Mutations in a nanobody modelled against HPr from Vallitalea

A loop histidine, which carries the phosphoryl group in HPr proteins, lay beside a partly hydrophobic helical surface at the site studied here. The target was the phosphocarrier protein HPr from Vallitalea, and the binder was a nanobody. All structures were computed, and every binding outcome was a prediction drawn from them rather than a measurement.

Target sequence: MLMKSFIIRAETGLHARPATLFINKSKEFSSEIKVIKNKKEADGKKFLQVLSLGVLKDDLIYLKINGNDEKEAMSALEKLIINNFAV

Starting nanobody: QVQLVESGGGLVQAGGSLRLSCAASGNIYNILSMGWYRQTPGSQRELVATIIRIGGGYAGNTNYVDSVKGRFTISGDNAKNTVYLQMSSLKPEDTAVYYCNLIKQDVDDDRLYEYWGQGTQVTVSS

Predicted complex (target, then binder):
Amino acid sequence: MLMKSFIIRAETGLHARPATLFINKSKEFSSEIKVIKNKKEADGKKFLQVLSLGVLKDDLIYLKINGNDEKEAMSALEKLIINNFAV
Amino acid sequence: QVQLVESGGGLVQAGGSLRLSCAASGNIYNILSMGWYRQTPGSQRELVATIIRIGGGYAGNTNYVDSVKGRFTISGDNAKNTVYLQMSSLKPEDTAVYYCNLIKQDVDDDRLYEYWGQGTQVTVSS
Repeated sequence: MLMKSFIIRAETGLHARPATLFINKSKEFSSEIKVIKNKKEADGKKFLQVLSLGVLKDDLIYLKINGNDEKEAMSALEKLIINNFAV
Repeated sequence: QVQLVESGGGLVQAGGSLRLSCAASGNIYNILSMGWYRQTPGSQRELVATIIRIGGGYAGNTNYVDSVKGRFTISGDNAKNTVYLQMSSLKPEDTAVYYCNLIKQDVDDDRLYEYWGQGTQVTVSS
């Protein structure tokens, strides 16, 4: 199980294209992926749950990833977030 | 395949109100969310408000950027496939082109796709 924190810098927060990129990328991995803001937790493969977190620009989130491909999943999602969803 | 048409923009004095509408048509099954975003020249498009749509109705889960909380309200009319942005206590800094966004899940490949309208200008004079 891996856990890392990130600051979301996208002007839309985790909505619109950043959200679709995040969800579509998360679905490529078999690991369980959780997105956490404050005390709320969302399945990182479920768009409606992630959107319900209300992640805005400059918000702190945590990714909690558990599974056989957890390292690959964390690396891929970290790259998306650090590159400000510019892919 | 999906068309979004915004309306309701215009010129208004500070403190005034406007109601934006976004009508969705075309292949609009499996809509997950709709939302409003805004852009000024030289800036990136920023979030204003989002609303979740599940099945044939709106579940009421909404998100707003902090600068519009308490002044703007997003809502939906399932029968018309339309979302609204009620804007009140408008300020000059609300001046922007407002865009409607729709995100749906494609039945063929289970991926998420987003669609945008052409935008409607809102100008708030001091």

Numbering was sequential along each chain, without an antibody scheme. Each candidate was made from and compared with the parent sequence, the best design up to that point.

(1) I52L in CDR2 and I103V in CDR3 greatly increased predicted affinity. The leucine stayed against target L48 and L51 but left S52, while the smaller valine kept target T20 and F47 and cleared A16. The binder's framework L47 gained a backbone hydrogen bond with target E11, although its Y37 lost one to target A16. Less bulk near A16 may have let the framework settle differently. Both mutations were carried forward.

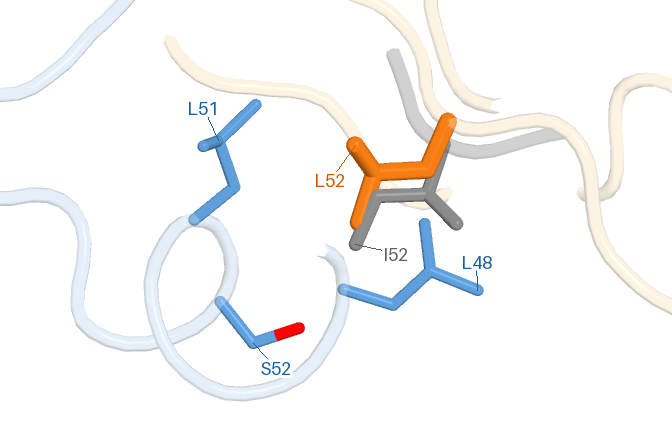
I52L is shown with target L48, L51 and S52, with the old side chain gray, the new one orange and the target's residues blue. Here and below, any dashes link polar atoms that lie close in one sampled model; the text counts only contacts that most of the models share.

(2) With Q105E and L112V, both in CDR3, computed binding went up. Glutamine had only grazed target K27, whereas the negatively charged glutamate formed a salt bridge with it. Valine preserved the leucine's packing on target T20, I23 and F47 and its backbone hydrogen bond to N24. The charge pair was a plausible but unisolated cause, and this candidate became the parent sequence.

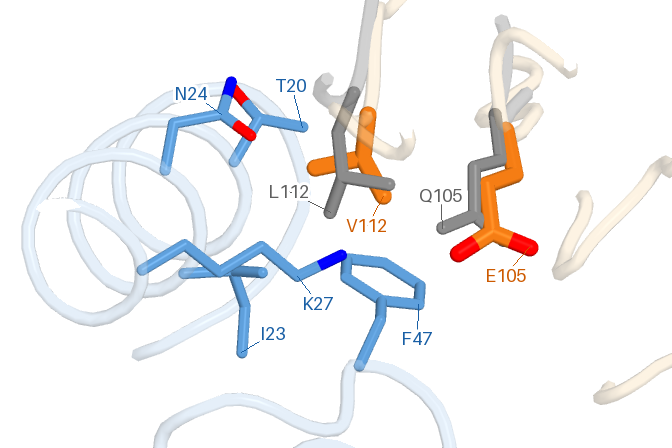
L112V and Q105E are shown with target T20, I23, N24, K27 and F47.

(3) Y29S in CDR1 and L52Y in CDR2 were predicted to stabilize the complex. Neither residue at position 29 touched the target consistently. Tyrosine at 52 lay on target L48, L51 and S52, as leucine had in the parent sequence. Its broad ring may have covered them better, but the contacts alone did not explain the gain. Both mutations were kept.

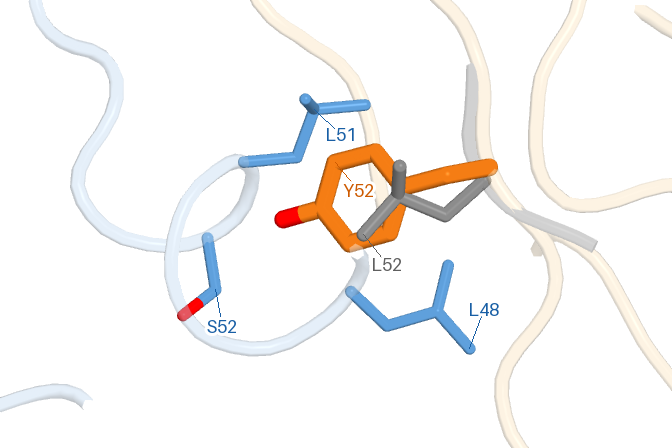
L52Y is shown with target L48, L51 and S52.

(4) Restoring two leucines, through Y52L and V112L, lowered predicted affinity. Position 52 lost contact with target S52, while position 112 kept its partners. Binder Y37 also lost a hydrogen bond to target A16 that was present in this parent sequence. The result supported tyrosine and valine as a pair, and both stayed.

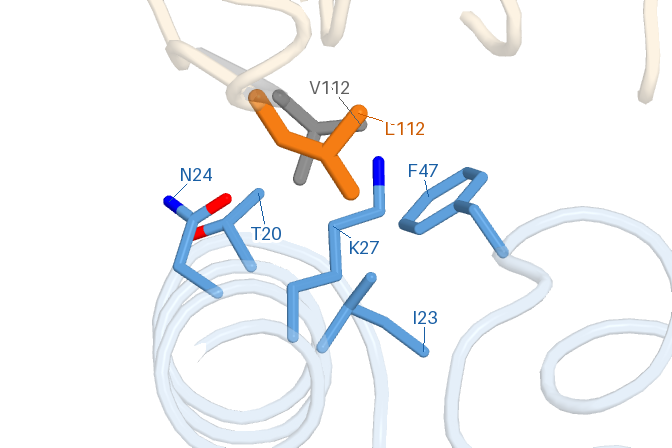
V112L is shown with target T20, I23, N24, K27 and F47.

(5) L32R in CDR1 and R111Q in CDR3 made the nanobody much less likely to bind, by the model. Leucine had rested on target F47 and L48, and arginine on target N24. No reliable arrangement of the new complex emerged. A charge at 32 probably suited that hydrophobic patch poorly, and the candidate was dropped.

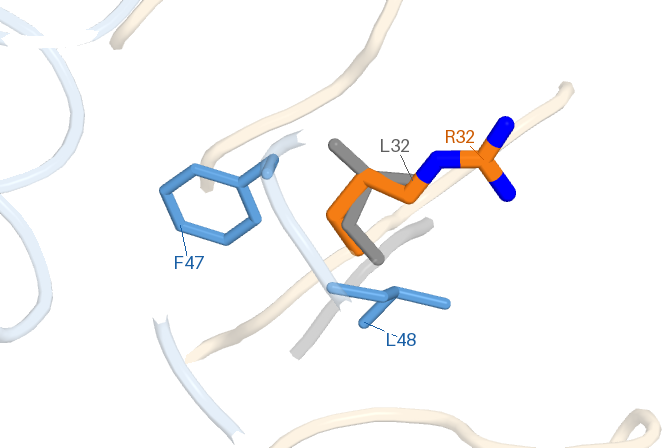
L32R is shown with target F47 and L48.

(6) Y52Q and V103I sent computed binding sharply down. Glutamine still packed on target L48 and L51, and it hydrogen-bonded to S52 and the L48 backbone. Isoleucine again reached target A16, while binder L47 lost its hydrogen bond with target E11 and its packing on T12. The new polar contacts apparently could not offset the losses, and neither mutation was kept.

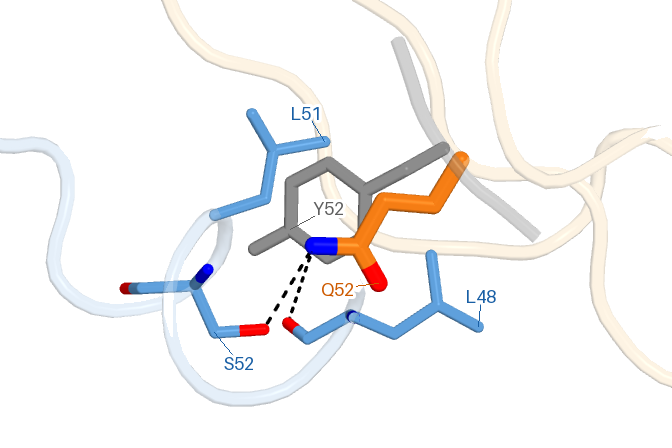
Y52Q is shown with target L48, L51 and S52.

(7) For T50E in CDR2 with D110E in CDR3, predicted affinity was far lower. Threonine had simply packed on target H15; glutamate added a hydrogen bond to it and reached L51. However, binder Y37, L47 and N101 lost contacts with target H15, E11 and A16, respectively, suggesting crowding. Position 110 kept its backbone hydrogen bond to target K27 but lost its salt bridge despite the unchanged charge. The parent sequence stood.

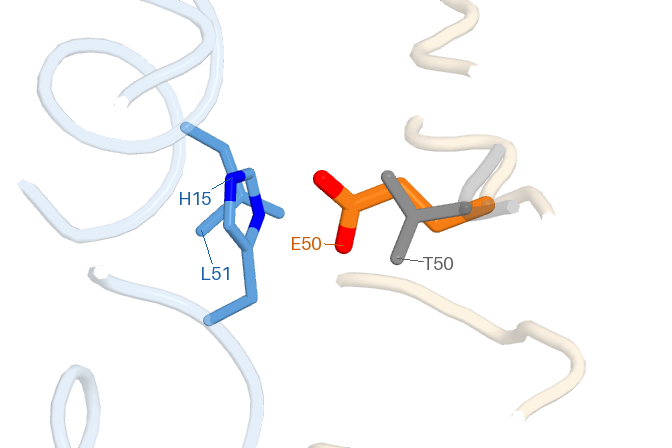
T50E is shown with target H15 and L51.

(8) T50M and R111N were predicted to destabilize the complex severely. Methionine lengthened the side chain facing target H15, and asparagine shortened the one on N24. Crowding at 50 or lost packing at 111 could have contributed, but the model was too uncertain to assign new contacts. Both were discarded.

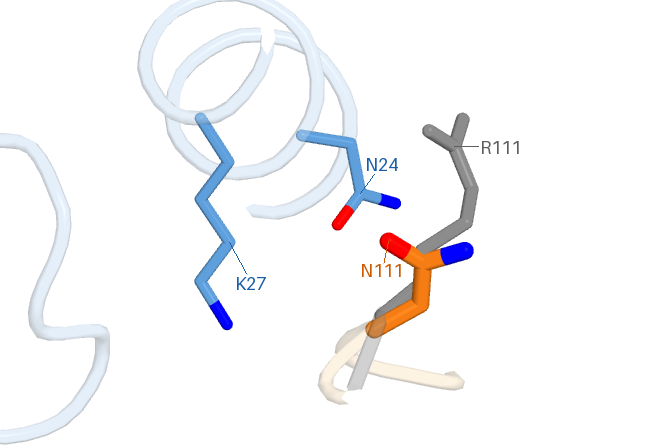
R111N is shown with target N24 and K27.

(9) Y52T and V112G decreased predicted affinity. Threonine retained only target L51 among the tyrosine's partners. Glycine kept the backbone hydrogen bond to target N24 but had no side chain to cover T20, I23 and F47. New framework contacts with target S52, G54 and L56 apparently did not replace this packing, and the candidate was set aside.

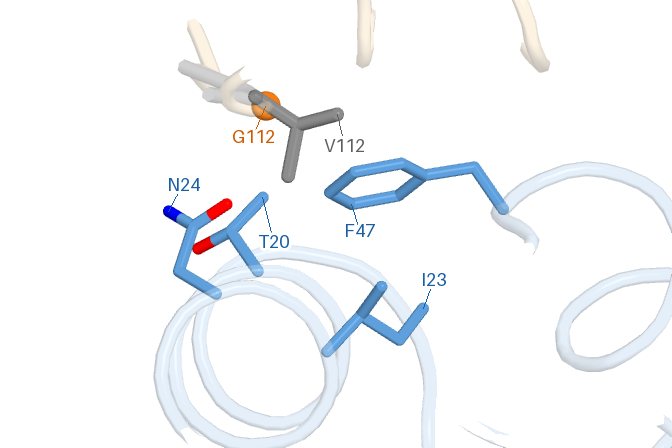
V112G is shown with target T20, I23, N24 and F47.

(10) After Y52F and the CDR3 mutation E114W, computed binding fell steeply. The first removed only a hydroxyl from the ring on target L48, L51 and S52. The second put a bulky ring in place of a glutamate that had packed on target R17 and hydrogen-bonded to its backbone. That seemed the more disruptive change, although no dependable pose was available to check. Neither was retained.

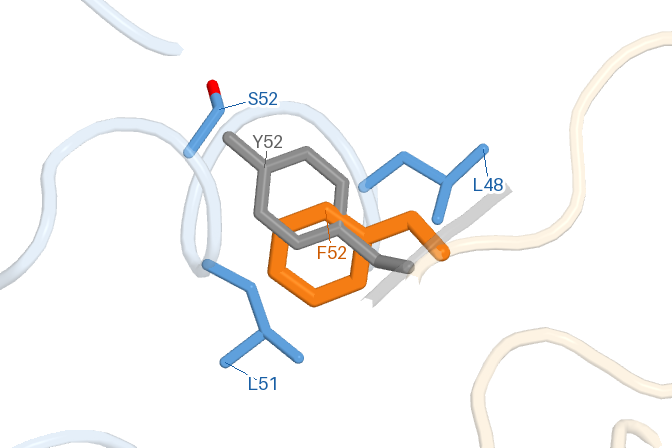
Y52F is shown with target L48, L51 and S52.

(11) L32F and T50F left the nanobody far less likely to bind in the model. Leucine had contacted target F47 and L48, and threonine target H15. The rings may have been too large for these spaces, but their contacts could not be established. The parent sequence was unchanged.

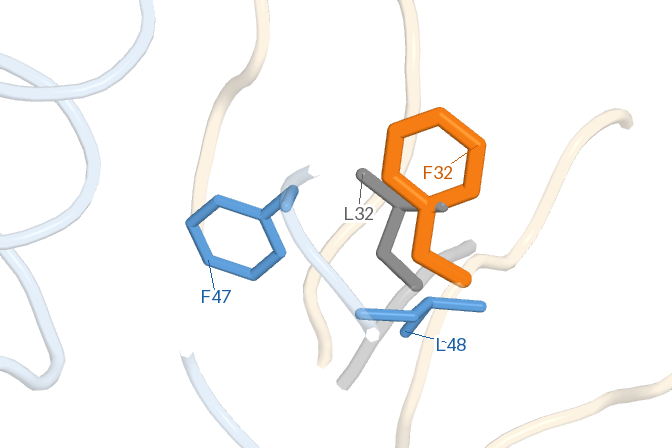
L32F is shown with target F47 and L48.

(12) Pairing T50E with Y52M caused a large decrease in predicted affinity. Methionine kept target L48 and L51 but not S52. Glutamate again hydrogen-bonded to target H15 and reached L51, and binder Y37, L47 and N101 lost the same contacts as in candidate 7. This repetition implicated the longer side chain at 50. The pair was rejected.

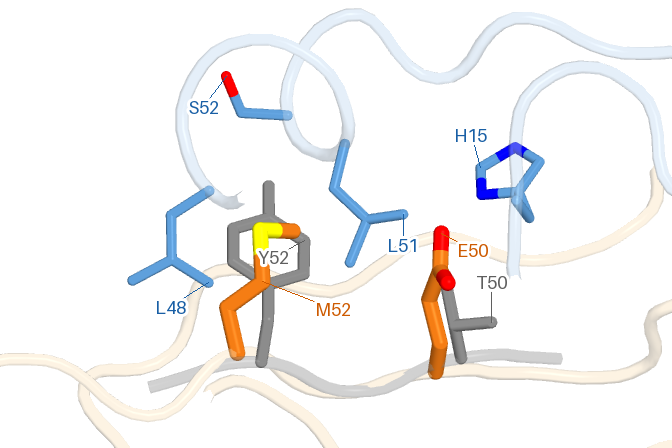
Y52M and T50E are shown with target H15, L48, L51 and S52.

(13) V103I and D109T, both in CDR3, were predicted to destabilize the complex strongly. Position 109 had no lasting target contact before or after. Isoleucine added packing on target A16, while binder N101 lost it and binder L47 lost its hydrogen bond with target E11. One extra methylene may thus have displaced neighbouring contacts. Neither mutation was adopted.

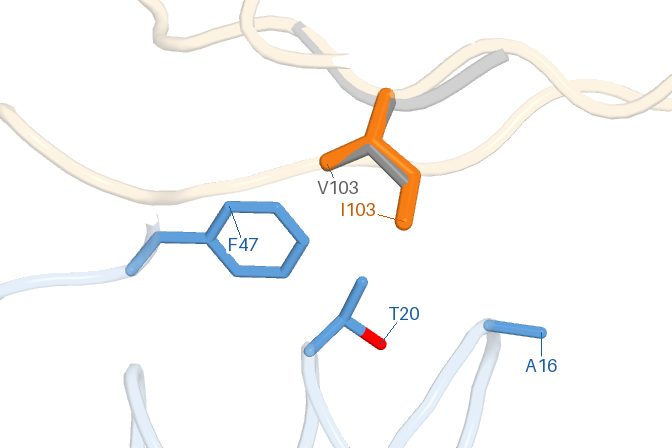
V103I is shown with target A16, T20 and F47.

(14) Predicted affinity was much lower with V103L and E114Y. Both enlarged a side chain, the first at target T20 and F47, the second at R17. No trustworthy pose resulted, so crowding and the loss of glutamate's hydrogen bond remained only possible causes. The candidate was dropped.

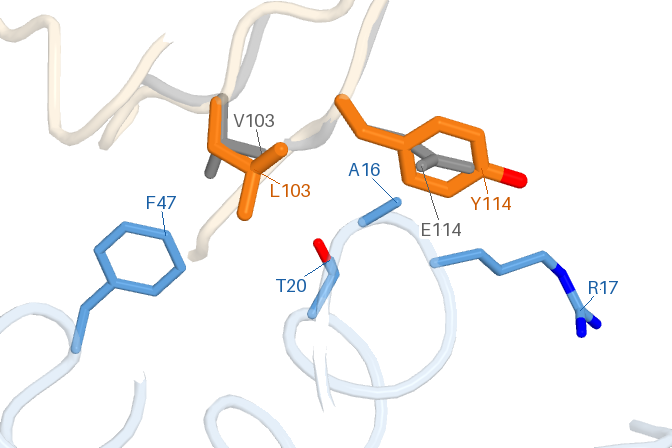
E114Y and V103L are shown with target A16, R17, T20 and F47.

(15) N101Q and V103L, close together in CDR3, drove computed binding far down. Asparagine had packed on target A16, and valine on T20 and F47. Lengthening both may have overfilled this region, though the model could not place the binder with confidence. The parent sequence was retained.

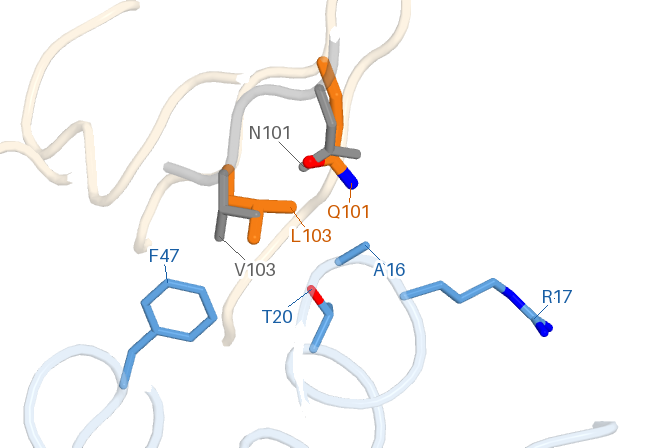
V103L and N101Q are shown with target A16, R17, T20 and F47.

(16) Y52L with V103I greatly decreased predicted affinity. Leucine kept all the tyrosine's partners, target L48, L51 and S52. Isoleucine once more reached target A16, with loss of binder N101's packing there and binder L47's hydrogen bond to target E11. That bond had disappeared in every V103I candidate, which pointed toward position 103. Both mutations were discarded.

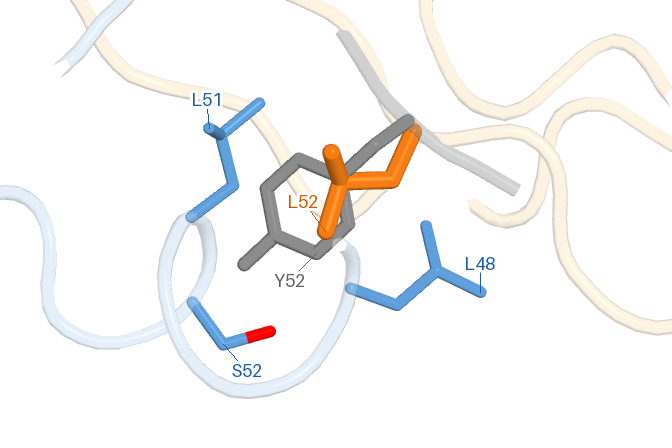
Y52L is shown with target L48, L51 and S52.

Candidate 3 was the best overall, with a confidently modelled interface and far higher predicted affinity than the start. It carried Y29S, I52Y, I103V, Q105E and L112V.

Final nanobody: QVQLVESGGGLVQAGGSLRLSCAASGNISNILSMGWYRQTPGSQRELVATIYRIGGGYAGNTNYVDSVKGRFTISGDNAKNTVYLQMSSLKPEDTAVYYCNLVKEDVDDDRVYEYWGQGTQVTVSS

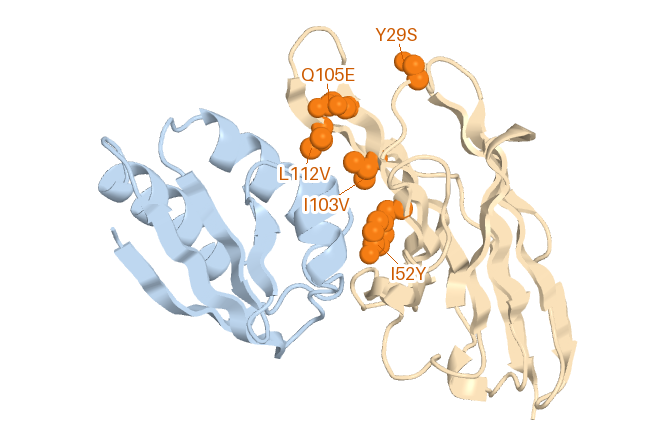
The final complex is shown with the target pale blue, the binder pale orange and side chains that differ from the start as orange spheres.

Because mutations came in pairs, single-position preferences remained inferences. The predictions favored hydrophobic cover around target F47 from binder L32, V103 and V112, with tyrosine at 52 across target L48, L51 and S52. At the polar edge, they favored binder E105 and D110 against target K27, binder R111 on target N24, and binder E114 at target R17. Near target H15 and A16, they favored compact side chains at binder positions 50, 101 and 103, leaving room for framework Y37 and L47 to meet the target's loop. The changes to avoid were added bulk at those three positions, a charge or ring at 32, a ring at 114, and stripping the side chains at 52 and 112, even where new hydrogen bonds appeared.